Designing an antibody Fv against a YwqK family antitoxin

The target is a YwqK family toxin-antitoxin system antitoxin from unclassified Flavobacteriales.

Target sequence: MKYIIVFISFLISFNICAQKNGEWIKKNSEGIIMEKGFYNNKKKDGEWSYYYDDGIISLKATYFKGVLNGESLRYDLKGNMIADLHYIDGKITGEQTYYYPNGNVLSKGEMENGKENGAWKYFNPNGDLAGYVKYENGIQINELSKKK

Starting Fv, numbered sequentially along each chain: VH: QVQLTESGPGLVAPSQSLSITCTVSGFSLSGSDLHWVRQPPGKGLEWLVVIYPEGDTRYNSALKSRLSISKDNSKSQVFLKMNSLQTDDTAMYYCARDDGKQYWGQGTTLTVSS VL: DIELTQSPATLSVTPGDSVSLSCRASQSVGIVVHWYQQKSHESPRLLIKYADVLESGIPSRFSGSGSGTDFTLSINSVETEDFGMYFCQQSLFYPYTFGGGTKLEIK

This is the structural model for those sequences.
């Protein structure tokens, strides 16, 4: 009876020791890091990095108490930043910027309640202004036009 | 090696609902987008929905009332649910990753017929 | 929604010919148009991104051009492996949309 209780206690302790806390690294079958970050009390906290299957960064996301809070940076397979997004308490909010692979801005504007809101600027790949689109709750109100 | 595999019911009666699963391997859904696209027999491609690595979603507005997308990062699975099926929902359904090098699944056929 | 109109619907050619496929958007999409090839019983394959950027591994006989509402896919000296369907897609505005396709077939 005493050894059975000790065995059950060991299994419970083993499960508790497996709880997520501290630095985390997850690798694919080839040993390439797929994700890396920090857990605080089983919740993602601080900067988390995610990688493509060849080890190039795909996403850097900022968490607070397991919820997106701060910048989220998306990258293409060549390591170029293609999006700079902002989250507050798990919701995309404030100014967002999208990029062409060449690093020039594709579009920028505000998000509210997870959707485009207000006037968004659009650019050509060479950096010249292409025009504006107004949004209400993510719905495009006008066609792309240089008239604001 | 990146792979995407769709699985679904194959044949469904009109007015019913379906769930199609995209199972991925070789990359993290926590760091990648995932799209659904369909193709009716002998016709073109129709984009349905995307789920982004952060969990944000965008739907084809024509279908938004009948579609939902969700994912389970720990199971490497993305789910497409579609309600109120009609015969013109008959198509090949593909999942695809497009946040870098583009990968497509082989597709799964859905037939909506009584 | 942004409609993409592809023309011609069918293009019959002999291997070695050079061809151009047209895609017209119902409103300006800048240069955010992509071209796909789809062979029978296969998934689509990306050829061109952002109107004129050749995807890695795609033969240099493929090229793209255009901006705003008018886009062109060109194939210099068509090879037998090039026969199939070609689709354009815009991804500047939601929902993303595809053209109806152009079938490239042997004469």
């Amino acid at each position: 009876m005493k050894y059975i209780i000790v065995f059950i206690s060991f299994l419970i302790s083993f499960n508790i020791c497996a709880q997520k806390n501290g630095e985390w690294i997850k690798k694919n079958s080839e040993g390439i890091i797929m994700e890396k970050g920090f857990y605080n009390n089983k919740k993602k906290d601080g900067e988390w990095s995610y990688y493509y299957d060849d080890g190039i960064i795909s996403l850097k996301a900022t968490y607070f108490k397991g919820v997106l809070n701060g910048e989220s940076l998306r990258y293409d397979l060549k390591g170029n930043m293609i999006a700079d997004l902002h989250y507050i308490d798990g919701k995309i909010t404030g100014e967002q910027t999208y990029y062409y692979p060449n690093g020039n801005v594709l579009s920028k504007g505000e998000m509210e309640n997870g959707k485009e809101n207000g006037a968004w600027k659009y650019f050509n790949p060479n950096g010249d202004l292409a025009g504006y689109v107004k949004y209400e709750n993510g719905i495009q109100i006008n066609e792309l036009s240089k008239k604001k | 090696q990146v792979q995407l595999t769709e699985s679904g019911p194959g044949l469904v009666a009109p007015s019913q609902s379906l769930s199609i699963t995209c199972t991925v391997s070789g990359f993290s859904l926590s760091g990648s987008d995932l799209h659904w696209v369909r193709q009716p027999p002998g016709k073109g491609l129709e984009w349905l929905v995307v789920i982004y690595p952060e969990g944000d979603t965008r739907y084809n507005s024509a279908l938004k009332s009948r579609l939902s997308i969700s994912k389970d990062n720990s199971k490497s699975q993305v789910f497409l649910k579609m309600n109120s099926l009609q015969t013109d929902d008959t198509a090949m359904y593909y999942c695809a990753r497009d946040d870098g090098k583009q990968y497509w699944g082989q597709g799964t056929t859905l037939t909506v017929s009584s | 929604d942004i409609e993409l109109t592809q023309s011609p619907a069918t293009l019959s050619v002999t291997p070695g010919d050079s061809v151009s496929l047209s895609c017209r958007a119902s409103q300006s999409v800048g240069i955010v148009v992509h071209w796909y090839q789809q062979k029978s019983h296969e998934s689509p394959r990306l050829l061109i991104k952002y109107a004129d950027v050749l995807e890695s591994g795609i033969p240099s006989r493929f090229s793209g051009s255009g901006s705003g509402t008018d886009f062109t896919l060109s194939i210099n000296s068509v090879e037998t492996e090039d026969f199939g369907m070609y689709f354009c897609q815009q991804s500047l505005f939601y929902p993303y949309t595809f053209g109806g396709g152009t079938k490239l077939e042997i004469k």

All structures here are modelled, and every effect on binding is predicted from them rather than measured.

VH E54, in CDR-H2, forms a salt bridge with target R74, hydrogen-bonds to target S72 and lies against target L68 and Y87. Is it correct to say that the VH E54->N variant outperforms the template (the best design so far, here the starting Fv)?

Prediction: Incorrect; it underperforms badly. The model finds no reliable placement for the complex. Asparagine is shorter and uncharged, so losing the salt bridge is a likely cause.

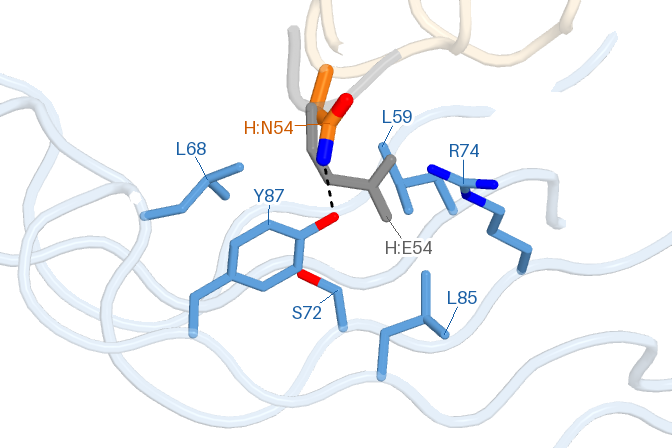
VH E54->N near target S72, R74 and Y87, with the old side chain gray, the new one orange and target residues blue. Here and below, any dashes link polar atoms that lie close in one sampled model; the text goes by what most predictions agree on, which may be fewer bonds.

VH G31, in CDR-H1, hydrogen-bonds through its backbone to target S58. Is binding increased, decreased or unchanged by VH G31->I?

Prediction: Greatly decreased. Again no dependable pose emerges. A branched side chain probably cannot fit where the backbone comes so close to the target.

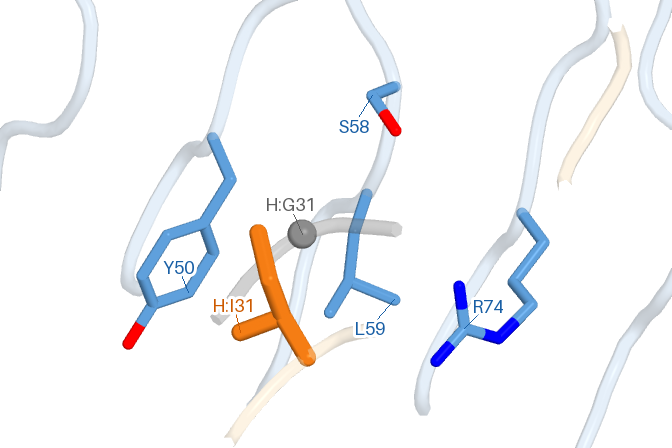
VH G31->I beside target Y50, S58 and L59.

VH F27, in CDR-H1, grazes target M34, while VL Y50, in CDR-L2, rests against target Y100 and P101. Does VH F27->Y + VL Y50->K improve binding?

Prediction: No, it makes binding much worse. The pose becomes uncertain. Lysine may suit the target's aromatic and proline rings poorly, but either substitution could be responsible.

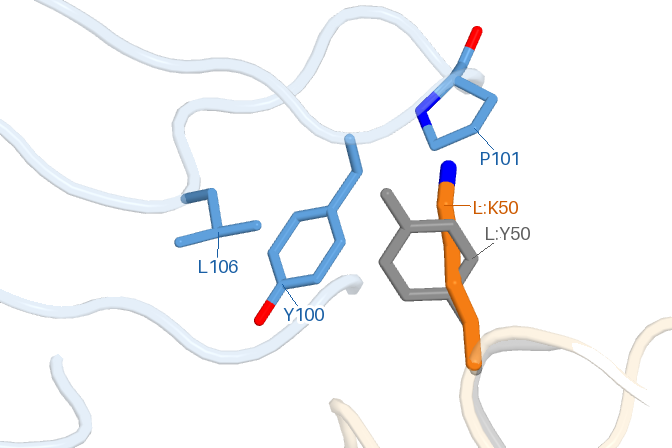
VL Y50->K near target Y100 and P101, with the variant overlaid on the template's pose.

VH D56, in CDR-H2, touches and hydrogen-bonds to target Y87, and VL Y94, in CDR-L3, brushes target E116. Would VH D56->M + VL Y94->K outperform the template?

Prediction: No, it underperforms. VH M56 meets target I92 instead, and VL K94 finds no lasting partner. VH E54 switches its hydrogen bond from target S72 to Y87, and VH D99 gains a backbone bond to target L77. The disturbed polar network around CDR-H2 may be the cost, though neither substitution is tested alone.

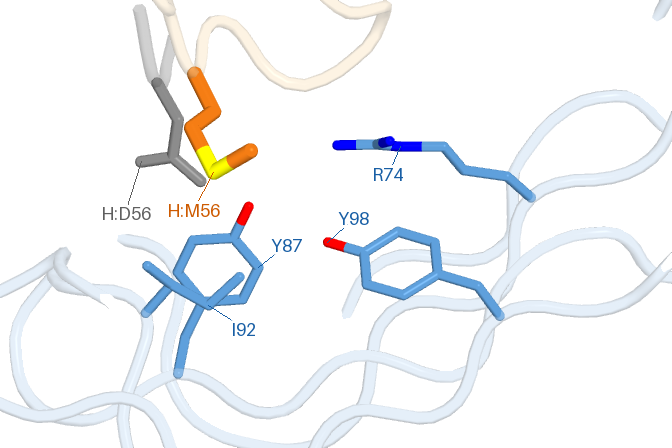
VH D56->M among target R74, Y87 and I92.

VH D99, in CDR-H3, lies against target Y52 and makes a backbone hydrogen bond to it, while VL L92, in CDR-L3, contacts target Y122. How does VH D99->W + VL L92->M affect binding?

Prediction: It increases binding, and this variant becomes the template. VH W99 loses the backbone bond but spans target Y52 and R74, and VL M92 keeps its predecessor's contact. A broad indole plausibly suits a tyrosine and arginine surface, although the gain belongs to the pair.

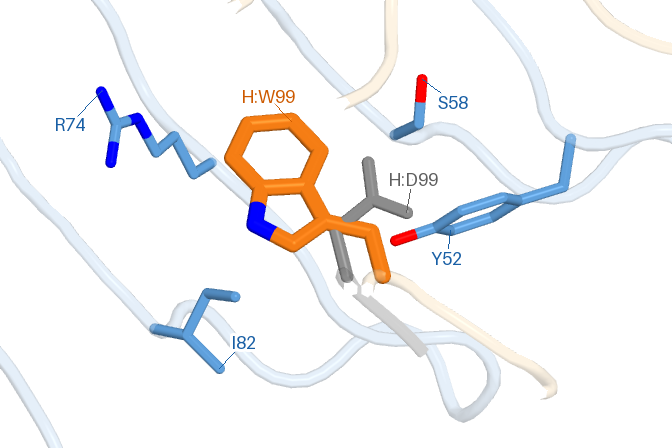
VH D99->W beside target Y52 and R74.

In this template, VH R97 of CDR-H3 forms a salt bridge with target D53, and VL F93 of CDR-L3 sits against target Y122 and V133. Does VH R97->K + VL F93->L improve binding?

Prediction: No, it makes binding far worse. VL L93 retains those neighbours, but VH K97 and the framework residue VH V2 both lose target D53. Lysine may lack the reach and geometry of arginine, and the missing aromatic ring may also contribute.

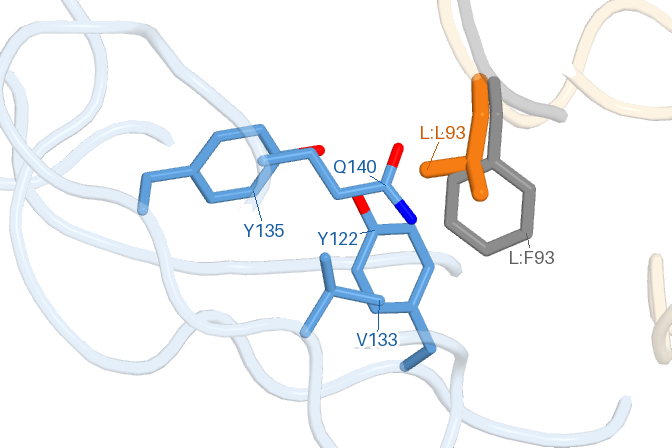
VL F93->L near target Y122, V133 and Q140.

VH S28, in CDR-H1, nestles against target E35 and hydrogen-bonds to it. Is it correct to expect VH S28->K to beat the template?

Prediction: Incorrect; it falls far behind. Despite its complementary charge, VH K28 makes no stable contact. VH V2 and R97 lose target D53, while VH E54 gains target L59. The site seems to prefer a short hydrogen-bond donor.

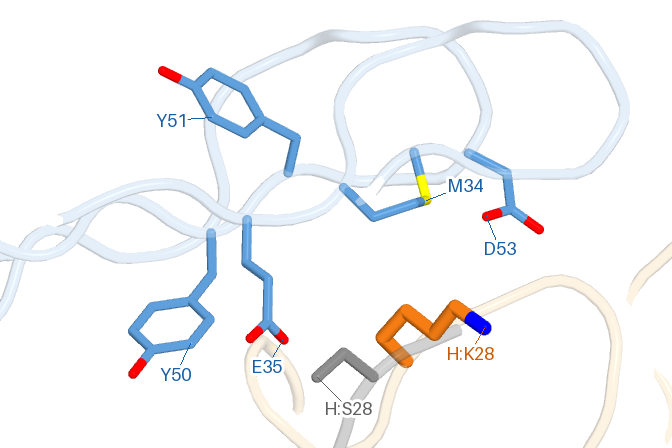
VH S28->K near target M34, E35 and D53.

VH G31 still has its backbone bond to target S58. Is binding increased, decreased or unchanged by VH G31->W?

Prediction: Sharply decreased. VH W31 reaches target Y50 and Y52, but the pose shifts, separating VH V2 from target D53 and VH E54 from target S72 and breaking the bond between VH S28 and target E35. As with isoleucine, there appears to be no room for bulk.

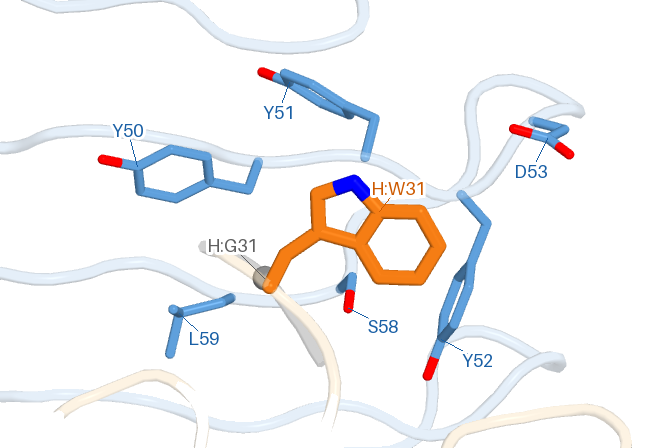
VH G31->W among target Y50, Y52 and S58.

With serine at VH position 28 hydrogen-bonded to target E35, does VH S28->V improve binding?

Prediction: No, it makes binding worse, though less so than lysine. VH V28 leans on target M34, and VH W99 gains a hydrogen bond to target Y52. Both replacements forfeit the bond to target E35, which suggests that the hydroxyl matters.

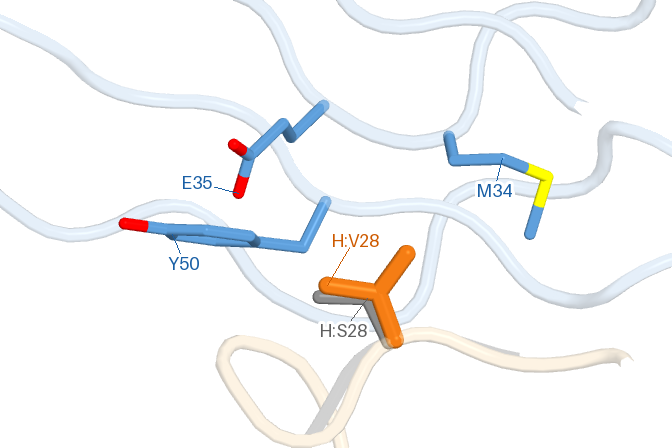
VH S28->V beside target M34 and E35.

VH G100, in CDR-H3, skims target Y52 and L77, and VL I31, in CDR-L1, lies against target Y100 and P125. Would VH G100->P + VL I31->Q outperform the template?

Prediction: No, it underperforms by a wide margin. VH P100 presses closer to its neighbours, while VL Q31 keeps only target P125. New contacts form with target E35, I82 and Y100, but VH V2 and R97 lose target D53. Proline may distort CDR-H3, or glutamine may be too polar for its site.

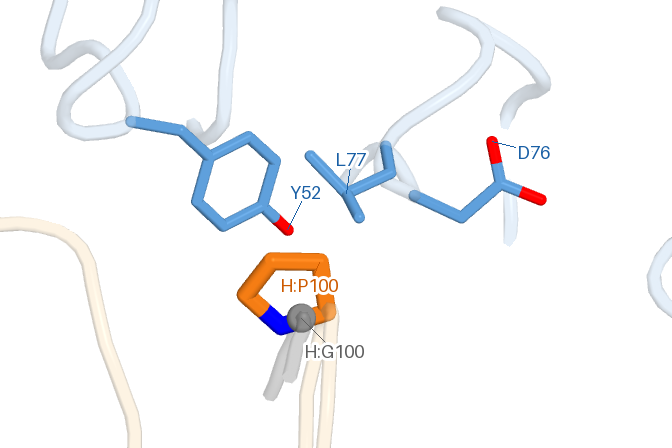
VH G100->P near target Y52 and L77.

VH G26, in CDR-H1, lightly touches target M34 and D53, and VL I31 contacts target Y100 and P125. How does VH G26->S + VL I31->M affect binding?

Prediction: Binding is essentially unchanged, and the template stays. VH S26 remains peripheral, and VL M31 keeps only target P125. Losing this position's contact with target Y100 therefore seems tolerable, at least in this pairing.

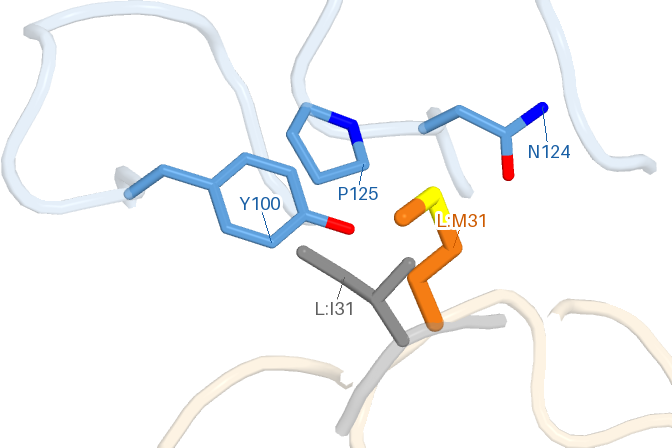
VL I31->M near target Y100 and P125.

VL F93 rests against target Y122 and V133. Does VL F93->M improve binding?

Prediction: No, it weakens binding. VL M93 keeps target V133 and reaches target Q140 but leaves target Y122. Together with the leucine variant, this suggests that a flat aromatic ring fits better than an aliphatic chain.

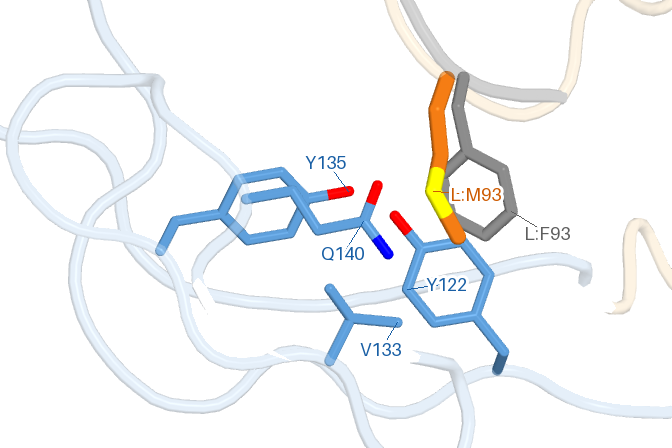
VL F93->M among target Y122, V133 and Q140.

VH S30, in CDR-H1, touches target Y50. Is it correct to say that VH S30->T outperforms the template?

Prediction: Incorrect; it underperforms. VH T30 keeps that contact and adds a hydrogen bond to target E35, so the contacts do not explain the decline.

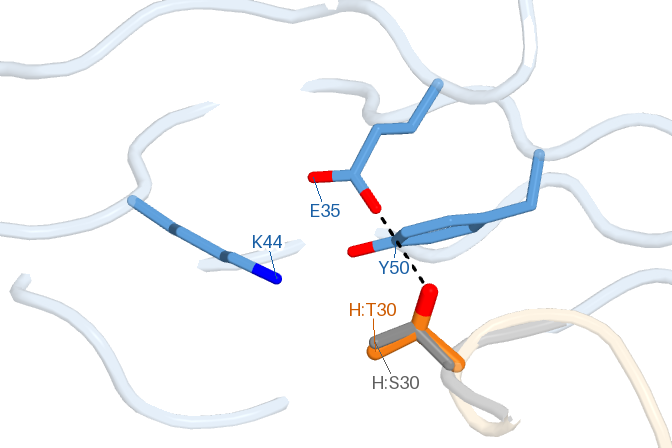
VH S30->T beside target E35 and Y50.

VL G30, in CDR-L1, has no persistent contact with the target. Is binding increased, decreased or unchanged by VL G30->L?

Prediction: Increased, and this variant becomes the template. VL L30 settles against target A130 and L144, probably covering a free hydrophobic patch without displacing the main contacts.

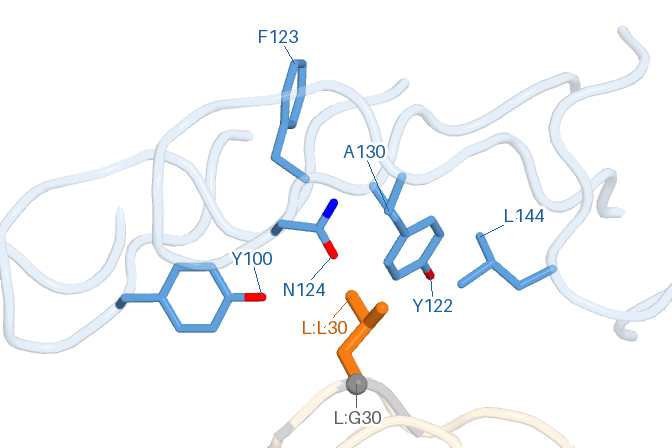
VL G30->L near target A130 and L144.

The best design overall carries VH D99->W + VL L92->M + VL G30->L. Its modelled interface is confident, and it is predicted to bind far better than the starting Fv.

Final Fv: VH: QVQLTESGPGLVAPSQSLSITCTVSGFSLSGSDLHWVRQPPGKGLEWLVVIYPEGDTRYNSALKSRLSISKDNSKSQVFLKMNSLQTDDTAMYYCARDWGKQYWGQGTTLTVSS VL: DIELTQSPATLSVTPGDSVSLSCRASQSVLIVVHWYQQKSHESPRLLIKYADVLESGIPSRFSGSGSGTDFTLSINSVETEDFGMYFCQQSMFYPYTFGGGTKLEIK

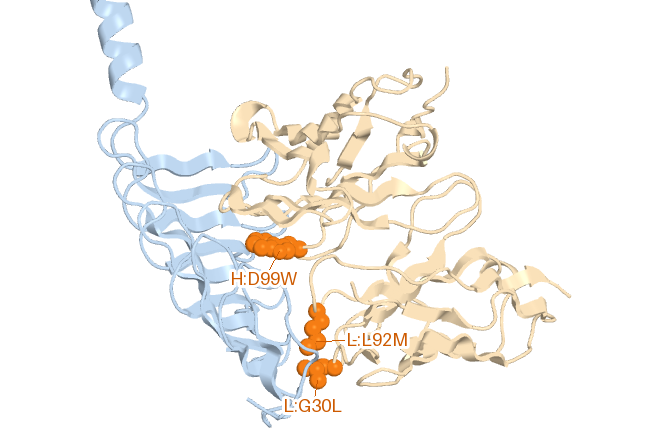
The final complex, with the target pale blue, the Fv pale orange and side chains that differ from the start as orange spheres.

What does this target want from a binder? On VH, the predictions favor keeping the polar contacts: E54 with target R74 and S72, S28 with target E35 and, on evidence from paired substitutions, R97 with target D53 and D56 with target Y87. They also favor glycine at VH 31, serine at VH 30 and, together with VL M92, tryptophan at VH 99 against target Y52 and R74.

On VL, the predictions favor nonpolar coverage: leucine at position 30 for target A130 and L144, phenylalanine at 93 for target Y122 and V133, and probably tyrosine at 50 for target Y100 and P101. They argue against bulk at VH 31, removing the charge at VH 54 or the hydroxyl at VH 28, and adding contacts at the expense of the established ones.